The target was an HTH hxlR-type domain-containing protein from Agromyces: MLDERRARLHDLGHIDEAECRRFQSTVEFAGRKWNAAILLAGVRGARRFSEYRGAVTGISDRLLAARLKELEDEGILERHVRATTPVTITYTPSAAGLQLIELLQPLVEWSHARGATPEHEAG

The starting design was a 65-residue minibinder: NDDNISAEELDEDLRFIVDAIKGNKEQLKKFYSEVQELLEEVKDPDEKKVLKKYLKIIKKEIEQN

Modelled complex:
């Protein structure tokens, strides 16, 4: 009786370790502090470093620079350097970045429905 | 249009990019080339000064690492 139940649960719980690690890495990247806020700022129109700084309150310049680099390296934001007058350096969401934000929004709503409050811990 | 980024904001942008890739020779060399190309096209004298400043800074970073 119990041995049959264990056998069924053992089979159901057997997943590819590589798939598990990819899932874990994806969730950890998407959930890293500031990444979603920075991406959302870009979706809402931030382009230059100073615009991201203004939109993502509380982040240090050093951390913002590191996160913009990380999001660029992951293909979530694209950096564009234009020899306009004046010169502009911008970070825009990629197609993958837009997709990621669309996937994150229901997750945030699910979290809010559970009673989680997103702010007021620091002020 | 006078809300365009000043040479001071370009300086900030370049500083933050270089700080983010410090210690990575490949990325520093790639960015050096990008700034060189940008300098060839830019006409504003104050922005040219900033780009030249950053070419020296990036070169120094490459040589130290």
């Amino acid at each position: 009786m119990l041995d049959e139940r264990r056998a069924r649960l053992h089979d159901l719980g057997h997943i590819d370790e590589a798939e598990c690690r990819r899932f874990q890495s994806t969730v950890e990247f998407a959930g890293r502090k500031w990444n979603a806020a920075i991406l959302l700022a870009g979706v809402r129109g931030a382009r230059r470093f100073s615009e991201y700084r203004g939109a993502v309150t509380g982040i240090s310049d050093r951390l913002l620079a590191a996160r913009l680099k990380e999001l660029e390296d992951e293909g979530i934001l694209e950096r564009h350097v234009r020899a306009t007058t004046p010169v502009t350096i911008t970070y825009t969401p990629s197609a993958a970045g837009l997709q990621l934000i669309e996937l994150l929004q229901p997750l945030v709503e699910w979290s809010h429905a559970r009673g989680a409050t997103p702010e007021h811990e620091a002020g | 249009n006078d809300d365009n980024i000043s040479a001071e904001e370009l300086d900030e942008d370049l500083r933050f990019i270089v700080d983010a890739i410090k210690g990575n020779k490949e990325q520093l060399k790639k960015f050096y080339s990008e700034v060189q190309e940008l300098l060839e096209e830019v006409k504003d004298p104050d922005e040219k000064k900033v780009l030249k400043k950053y070419l020296k800074i990036i070169k120094k970073e490459i040589e130290q690492n």

The site spanned a helical patch of the target (F49, D61, A65, K69), strand residues R79, V81 and I89, and a loop bearing A83, P86 and V87. Target R48 and R53 added further positive charge. Binder helices 1 and 2 made most of the contacts, and helix 3 reached the loop. Every structure and outcome here was computed, not measured.

## Trial 1

D13S and E34V replaced binder acids paired with target R48 and R79, while V42A shortened a side chain resting on target V87. Predicted affinity was severely compromised, and the variant could not be placed reliably. Losing both salt bridges was a plausible cause. The starting design remained the current lead.

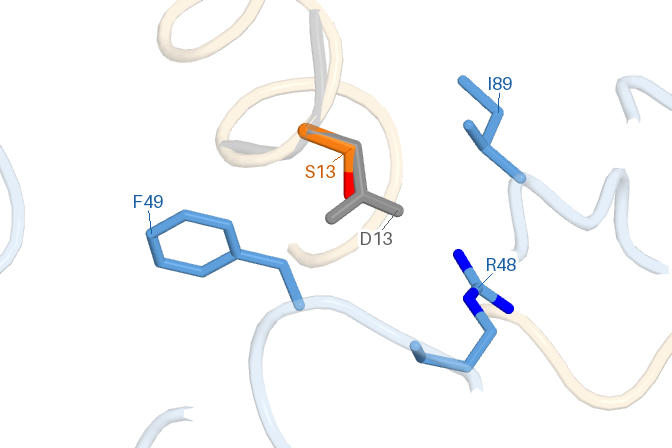
D13S overlaid on the earlier pose, with the old side chain gray, the new one orange and target R48, F49 and I89 blue. The close-ups each come from a single predicted structure, whose polar contacts are dashed; some don't hold up in repeat predictions, and the text doesn't count them.

## Trial 2

F16H changed a helix 1 ring that lay against target F49, D61 and A65. The predicted affinity it conferred far exceeded that of the current lead, and it was carried forward. Histidine kept the same neighbours, so the contacts alone did not explain the gain. A smaller, polar ring may have been more comfortable beside the carboxylate of D61.

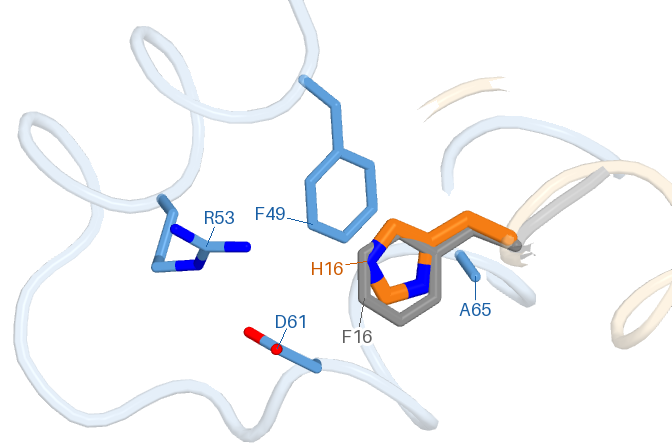
F16H among target F49, R53, D61 and A65.

## Trial 3

E9Y and E12H removed helix 1 partners of target R48 and R53. L38E put a charge against target V81, A83 and V87, and E47I replaced a hydrogen-bond partner of the V87 backbone. The computed call was much worse, with no dependable pose. Lost polar pairings and an acid on a nonpolar patch could both have contributed.

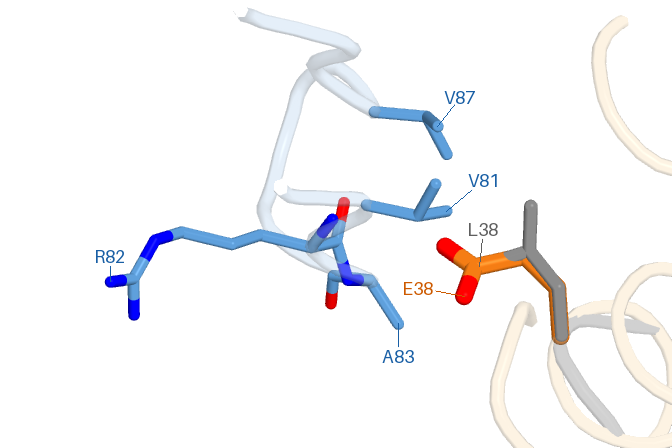
L38E overlaid on the earlier pose, near target V81, A83 and V87.

## Trial 4

E9R reversed the charge facing target R48, L10F enlarged a residue on target V87 and I89, and I17V trimmed one on target R79 and I89. Modelled affinity was badly compromised, and the binder's position became uncertain. Repulsion between arginines was one possible reason.

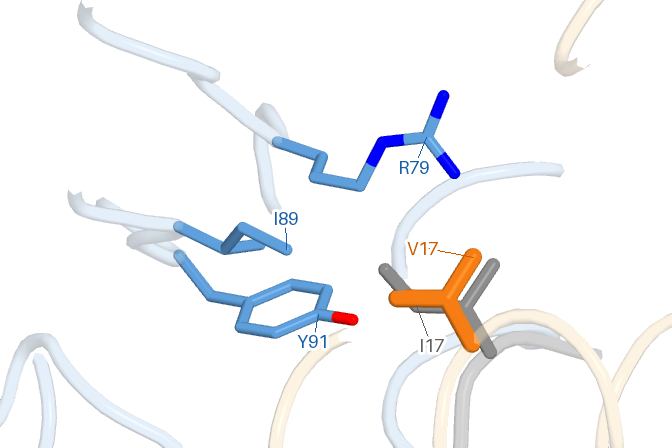
I17V beside target R79, I89 and Y91.

## Trial 5

D13S and E34V again removed the acids facing target R48 and R79, now joined by A20E at target K69 and L38I on target V81, A83 and V87. Expected affinity trailed the current lead's by a wide margin. No convincing complex emerged, so an acid near K69 apparently could not compensate for the other changes.

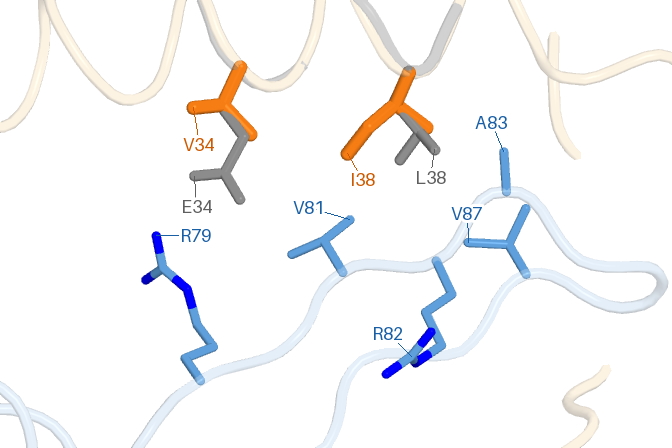
L38I and E34V superposed on the earlier pose, with target R79, V81, A83 and V87.

## Trial 6

E9K and I17K put lysines at positions touching target R48 and R79. H16A removed the ring on target F49, and E47V the hydrogen-bond partner of target V87. The prediction came out far worse, without a trustworthy pose. Adding positive charge opposite arginines probably contributed.

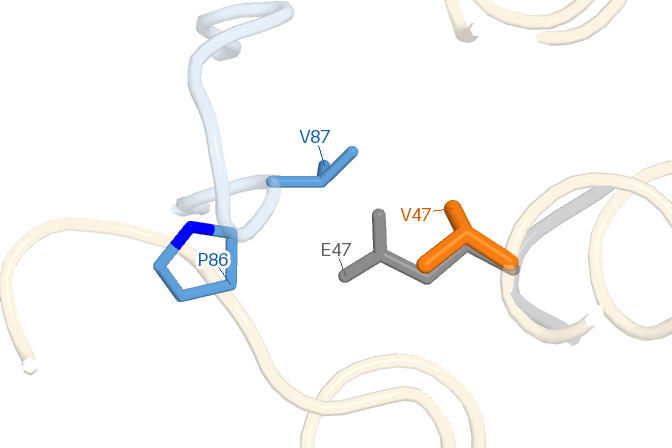
E47V laid over the earlier pose, beside target P86 and V87.

## Trial 7

S6D, I17Y and A20V all lay in helix 1, where the serine had touched target P86, the isoleucine R79 and I89, and the alanine K69. Predicted affinity improved, and all three edits entered the current lead. Binder D6 stayed on P86. Y17 left I89, lay against K69 and R79, and hydrogen-bonded to R79, while V20 reached target A65 as well as K69. Binder F31 largely withdrew from R79. Fuller packing and the hydrogen bond may explain the gain, though no edit was tested alone.

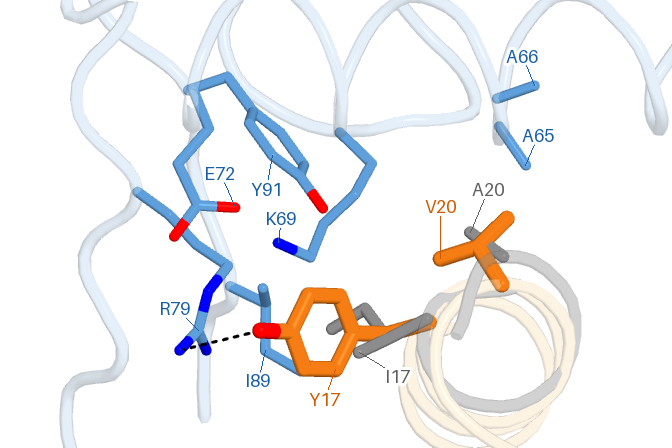
I17Y and A20V with target A65, K69, R79 and I89.

## Trial 8

L14K and V20P changed helix 1 residues touching target I89, A65 and K69. In helix 2, F31V shrank a ring grazing target R79, and E34K reversed that arginine's salt-bridge partner. Computed affinity fell far short of the current lead's, and no reliable placement was found. A proline within the helix and a lysine facing arginine were both suspects.

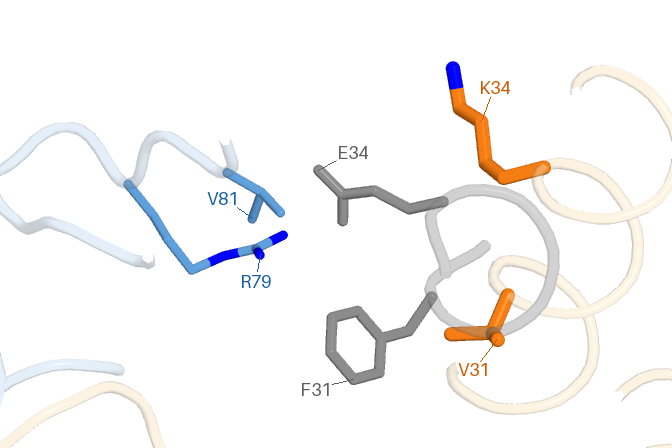
E34K and F31V overlaid on the earlier pose, near target R79 and V81.

## Trial 9

D6K, E9K and E47V replaced three binder acids. D6 had touched target P86, E9 had bonded to target R48 and S50, and E47 had held P86 and the V87 backbone. The modelled call was much worse. K6 still touched P86, but K9 only brushed its partners, and V47 lay on V87 without the hydrogen bond. Binder V42 also lost V87. The missing polar bonds probably mattered.

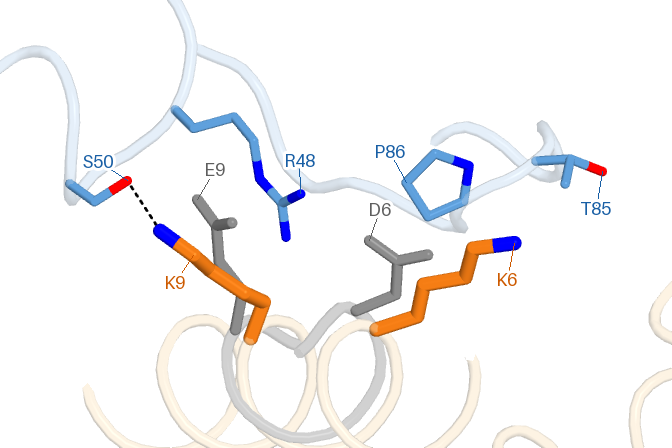
E9K and D6K with target R48, S50 and P86.

## Trial 10

E9Y replaced the partner of target R48 and S50, Y17D the ring on target K69 and R79, and Q27D a helix 2 residue grazing K69. Predicted affinity was heavily compromised. D17 gained a salt bridge to R79 and a hydrogen bond to target Y91, and D27 paired with K69. However, Y9 moved to target P86, binder D6 lost that contact, and binder D13 and L14 came off target I89. New salt bridges apparently could not repay those losses.

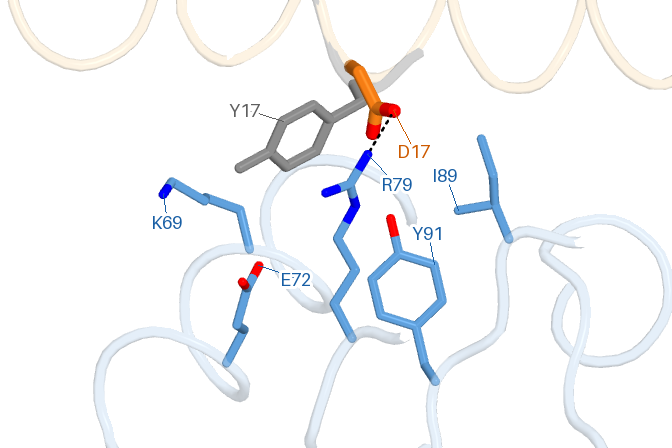
Y17D among target K69, R79, I89 and Y91.

## Trial 11

E34V alone replaced the helix 2 glutamate that paired with target R79 and touched target V81. The affinity predicted for it trailed that of the current lead. Valine kept V81 but lost the salt bridge, and binder Q27 gained a hydrogen bond to target K69. This suggested that the charge at position 34 was useful in itself.

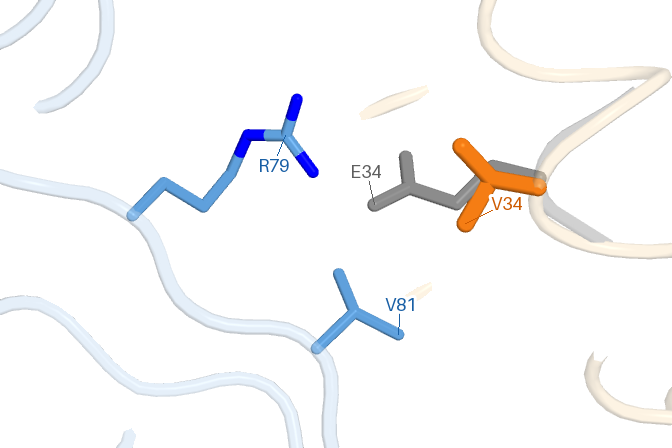
E34V beside target R79 and V81.

## Trial 12

H16R changed the ring on target F49, D61 and A65, and Y17I the ring on target K69 and R79. V20M and Q27M put methionines at two more positions beside K69. The computed verdict was far worse. R16 left D61 and sat near target R53, which lost its salt bridge to binder E12. I17 regained target I89 but lacked the hydrogen bond to R79. M20 added target A66, while M27 made only glancing contact. Repulsion at R53 and the missing tyrosine were likely contributors.

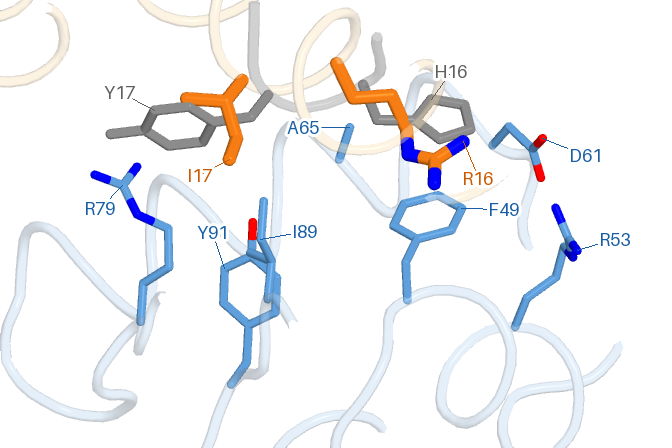
H16R and Y17I with target F49, R53, D61, R79 and I89.

## Trial 13

E9K and D13N removed both acids facing target R48, E34L the one facing target R79, and E47R the one at the target's V87 backbone. Expected affinity dropped sharply, leaving no credible pose. The binder had probably lost too much of its charge complementarity.

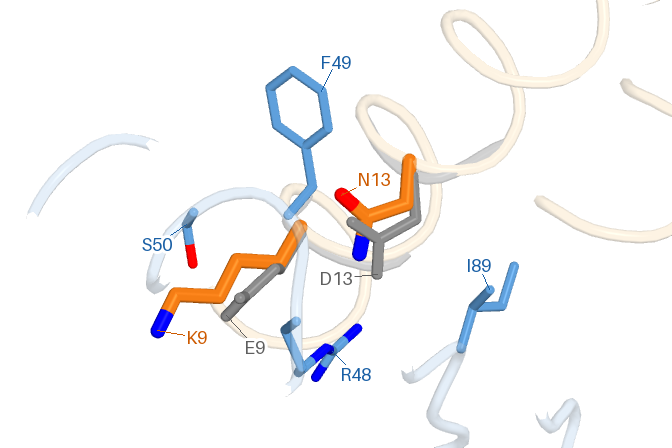
D13N and E9K superposed on the earlier pose, near target R48, S50 and I89.

## Trial 14

E9R and D13A again replaced the partners of target R48, and L10M altered a contact with target V87. Modelled affinity lagged far behind the current lead's, with the binding geometry unresolved. Offering R48 another arginine in place of two carboxylates seemed the likeliest problem.

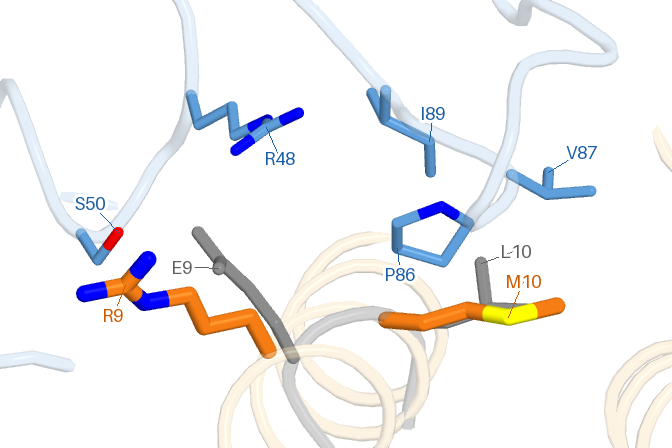
E9R and L10M with target R48, S50 and V87.

## Trial 15

E9Y and D13M put uncharged residues at target R48, L10W added bulk at target V87, and Y17R replaced the ring on target K69 and R79. The predicted call was much worse, and the binder had no well-defined position. Lost salt bridges, crowding and repulsion could not be told apart.

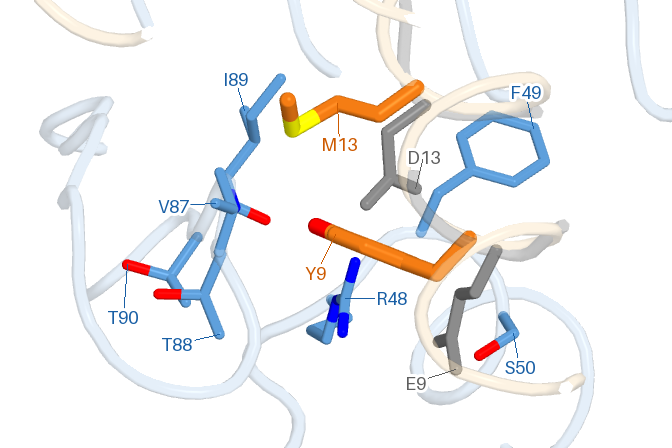
E9Y and D13M laid over the earlier pose, with target R48, S50 and I89.

## Trial 16

E9Q and E34F neutralized partners of target R48 and R79, while H16K and Y17Q replaced the rings on target F49 and K69. Computed affinity was greatly compromised, and no pose could be trusted. Removing acids and ring packing together may have left too little to orient the binder.

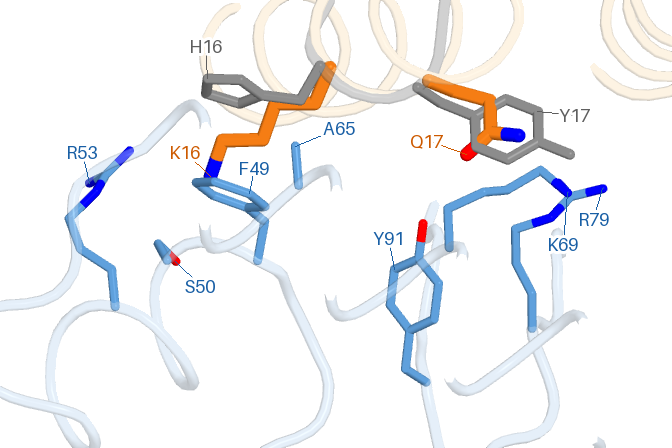
H16K and Y17Q overlaid on the earlier pose, among target F49, R53, K69 and R79.

## Trial 17

L14I altered a helix 1 residue on target I89, while D3Y, E8K and E37Q changed binder positions with no persistent target contact. Their predicted affinity exceeded that of the current lead, and all four were kept. I14 only grazed I89, the other three still made no stable contact, and binder E34 lost its packing against target V81. The contacts did not explain this gain.

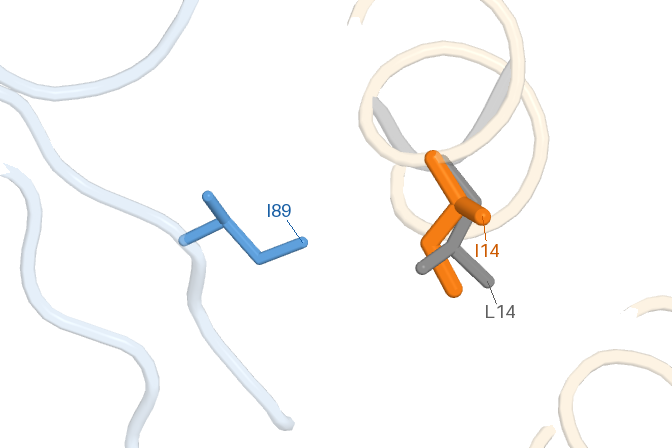
L14I beside target I89.

## Trial 18

L38F enlarged the helix 2 leucine seated on target V81, A83 and V87. The prediction was far worse. Phenylalanine kept V81 and A83, but both it and binder V42 lost V87. The rigid ring probably fitted poorly and disturbed packing against the target loop.

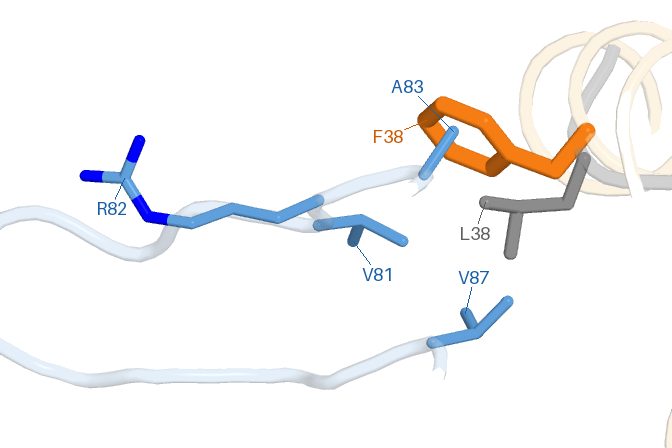
L38F with target V81, A83 and V87.

## The resulting design

The best design came from trial 17 and was predicted to bind far better than the start. It carried D3Y, S6D, E8K, L14I, F16H, I17Y, A20V and E37Q: NDYNIDAKELDEDIRHYVDVIKGNKEQLKKFYSEVQQLLEEVKDPDEKKVLKKYLKIIKKEIEQN

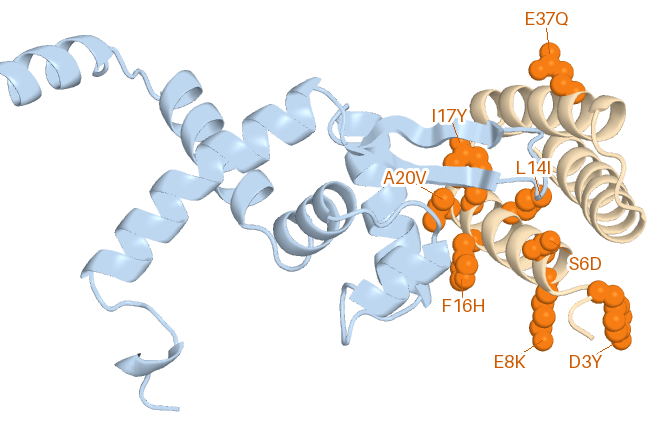
The final complex, with the target pale blue, the binder pale orange and the changed side chains as orange spheres.

## What this target wants

The predictions favored binder acids facing the target's arginines: E9 and D13 at R48, E12 at R53, and E34 at R79. Of these, only E34 was tested alone. Along helix 1, they preferred histidine to phenylalanine at position 16, against target F49, D61 and A65. Tyrosine at 17 and valine at 20, favored as part of a group, covered target A65, K69 and R79. At the target loop, the favored arrangement had aliphatic binder residues L10, L38 and V42 around V87, with binder E47 hydrogen-bonded to its backbone.

The predictions argued against phenylalanine at binder position 38 and valine at 34. With less certainty, because the edits came in groups, they also argued against stripping the other interface acids, placing positive charge at 9, 16, 17 or 34, and putting proline in helix 1.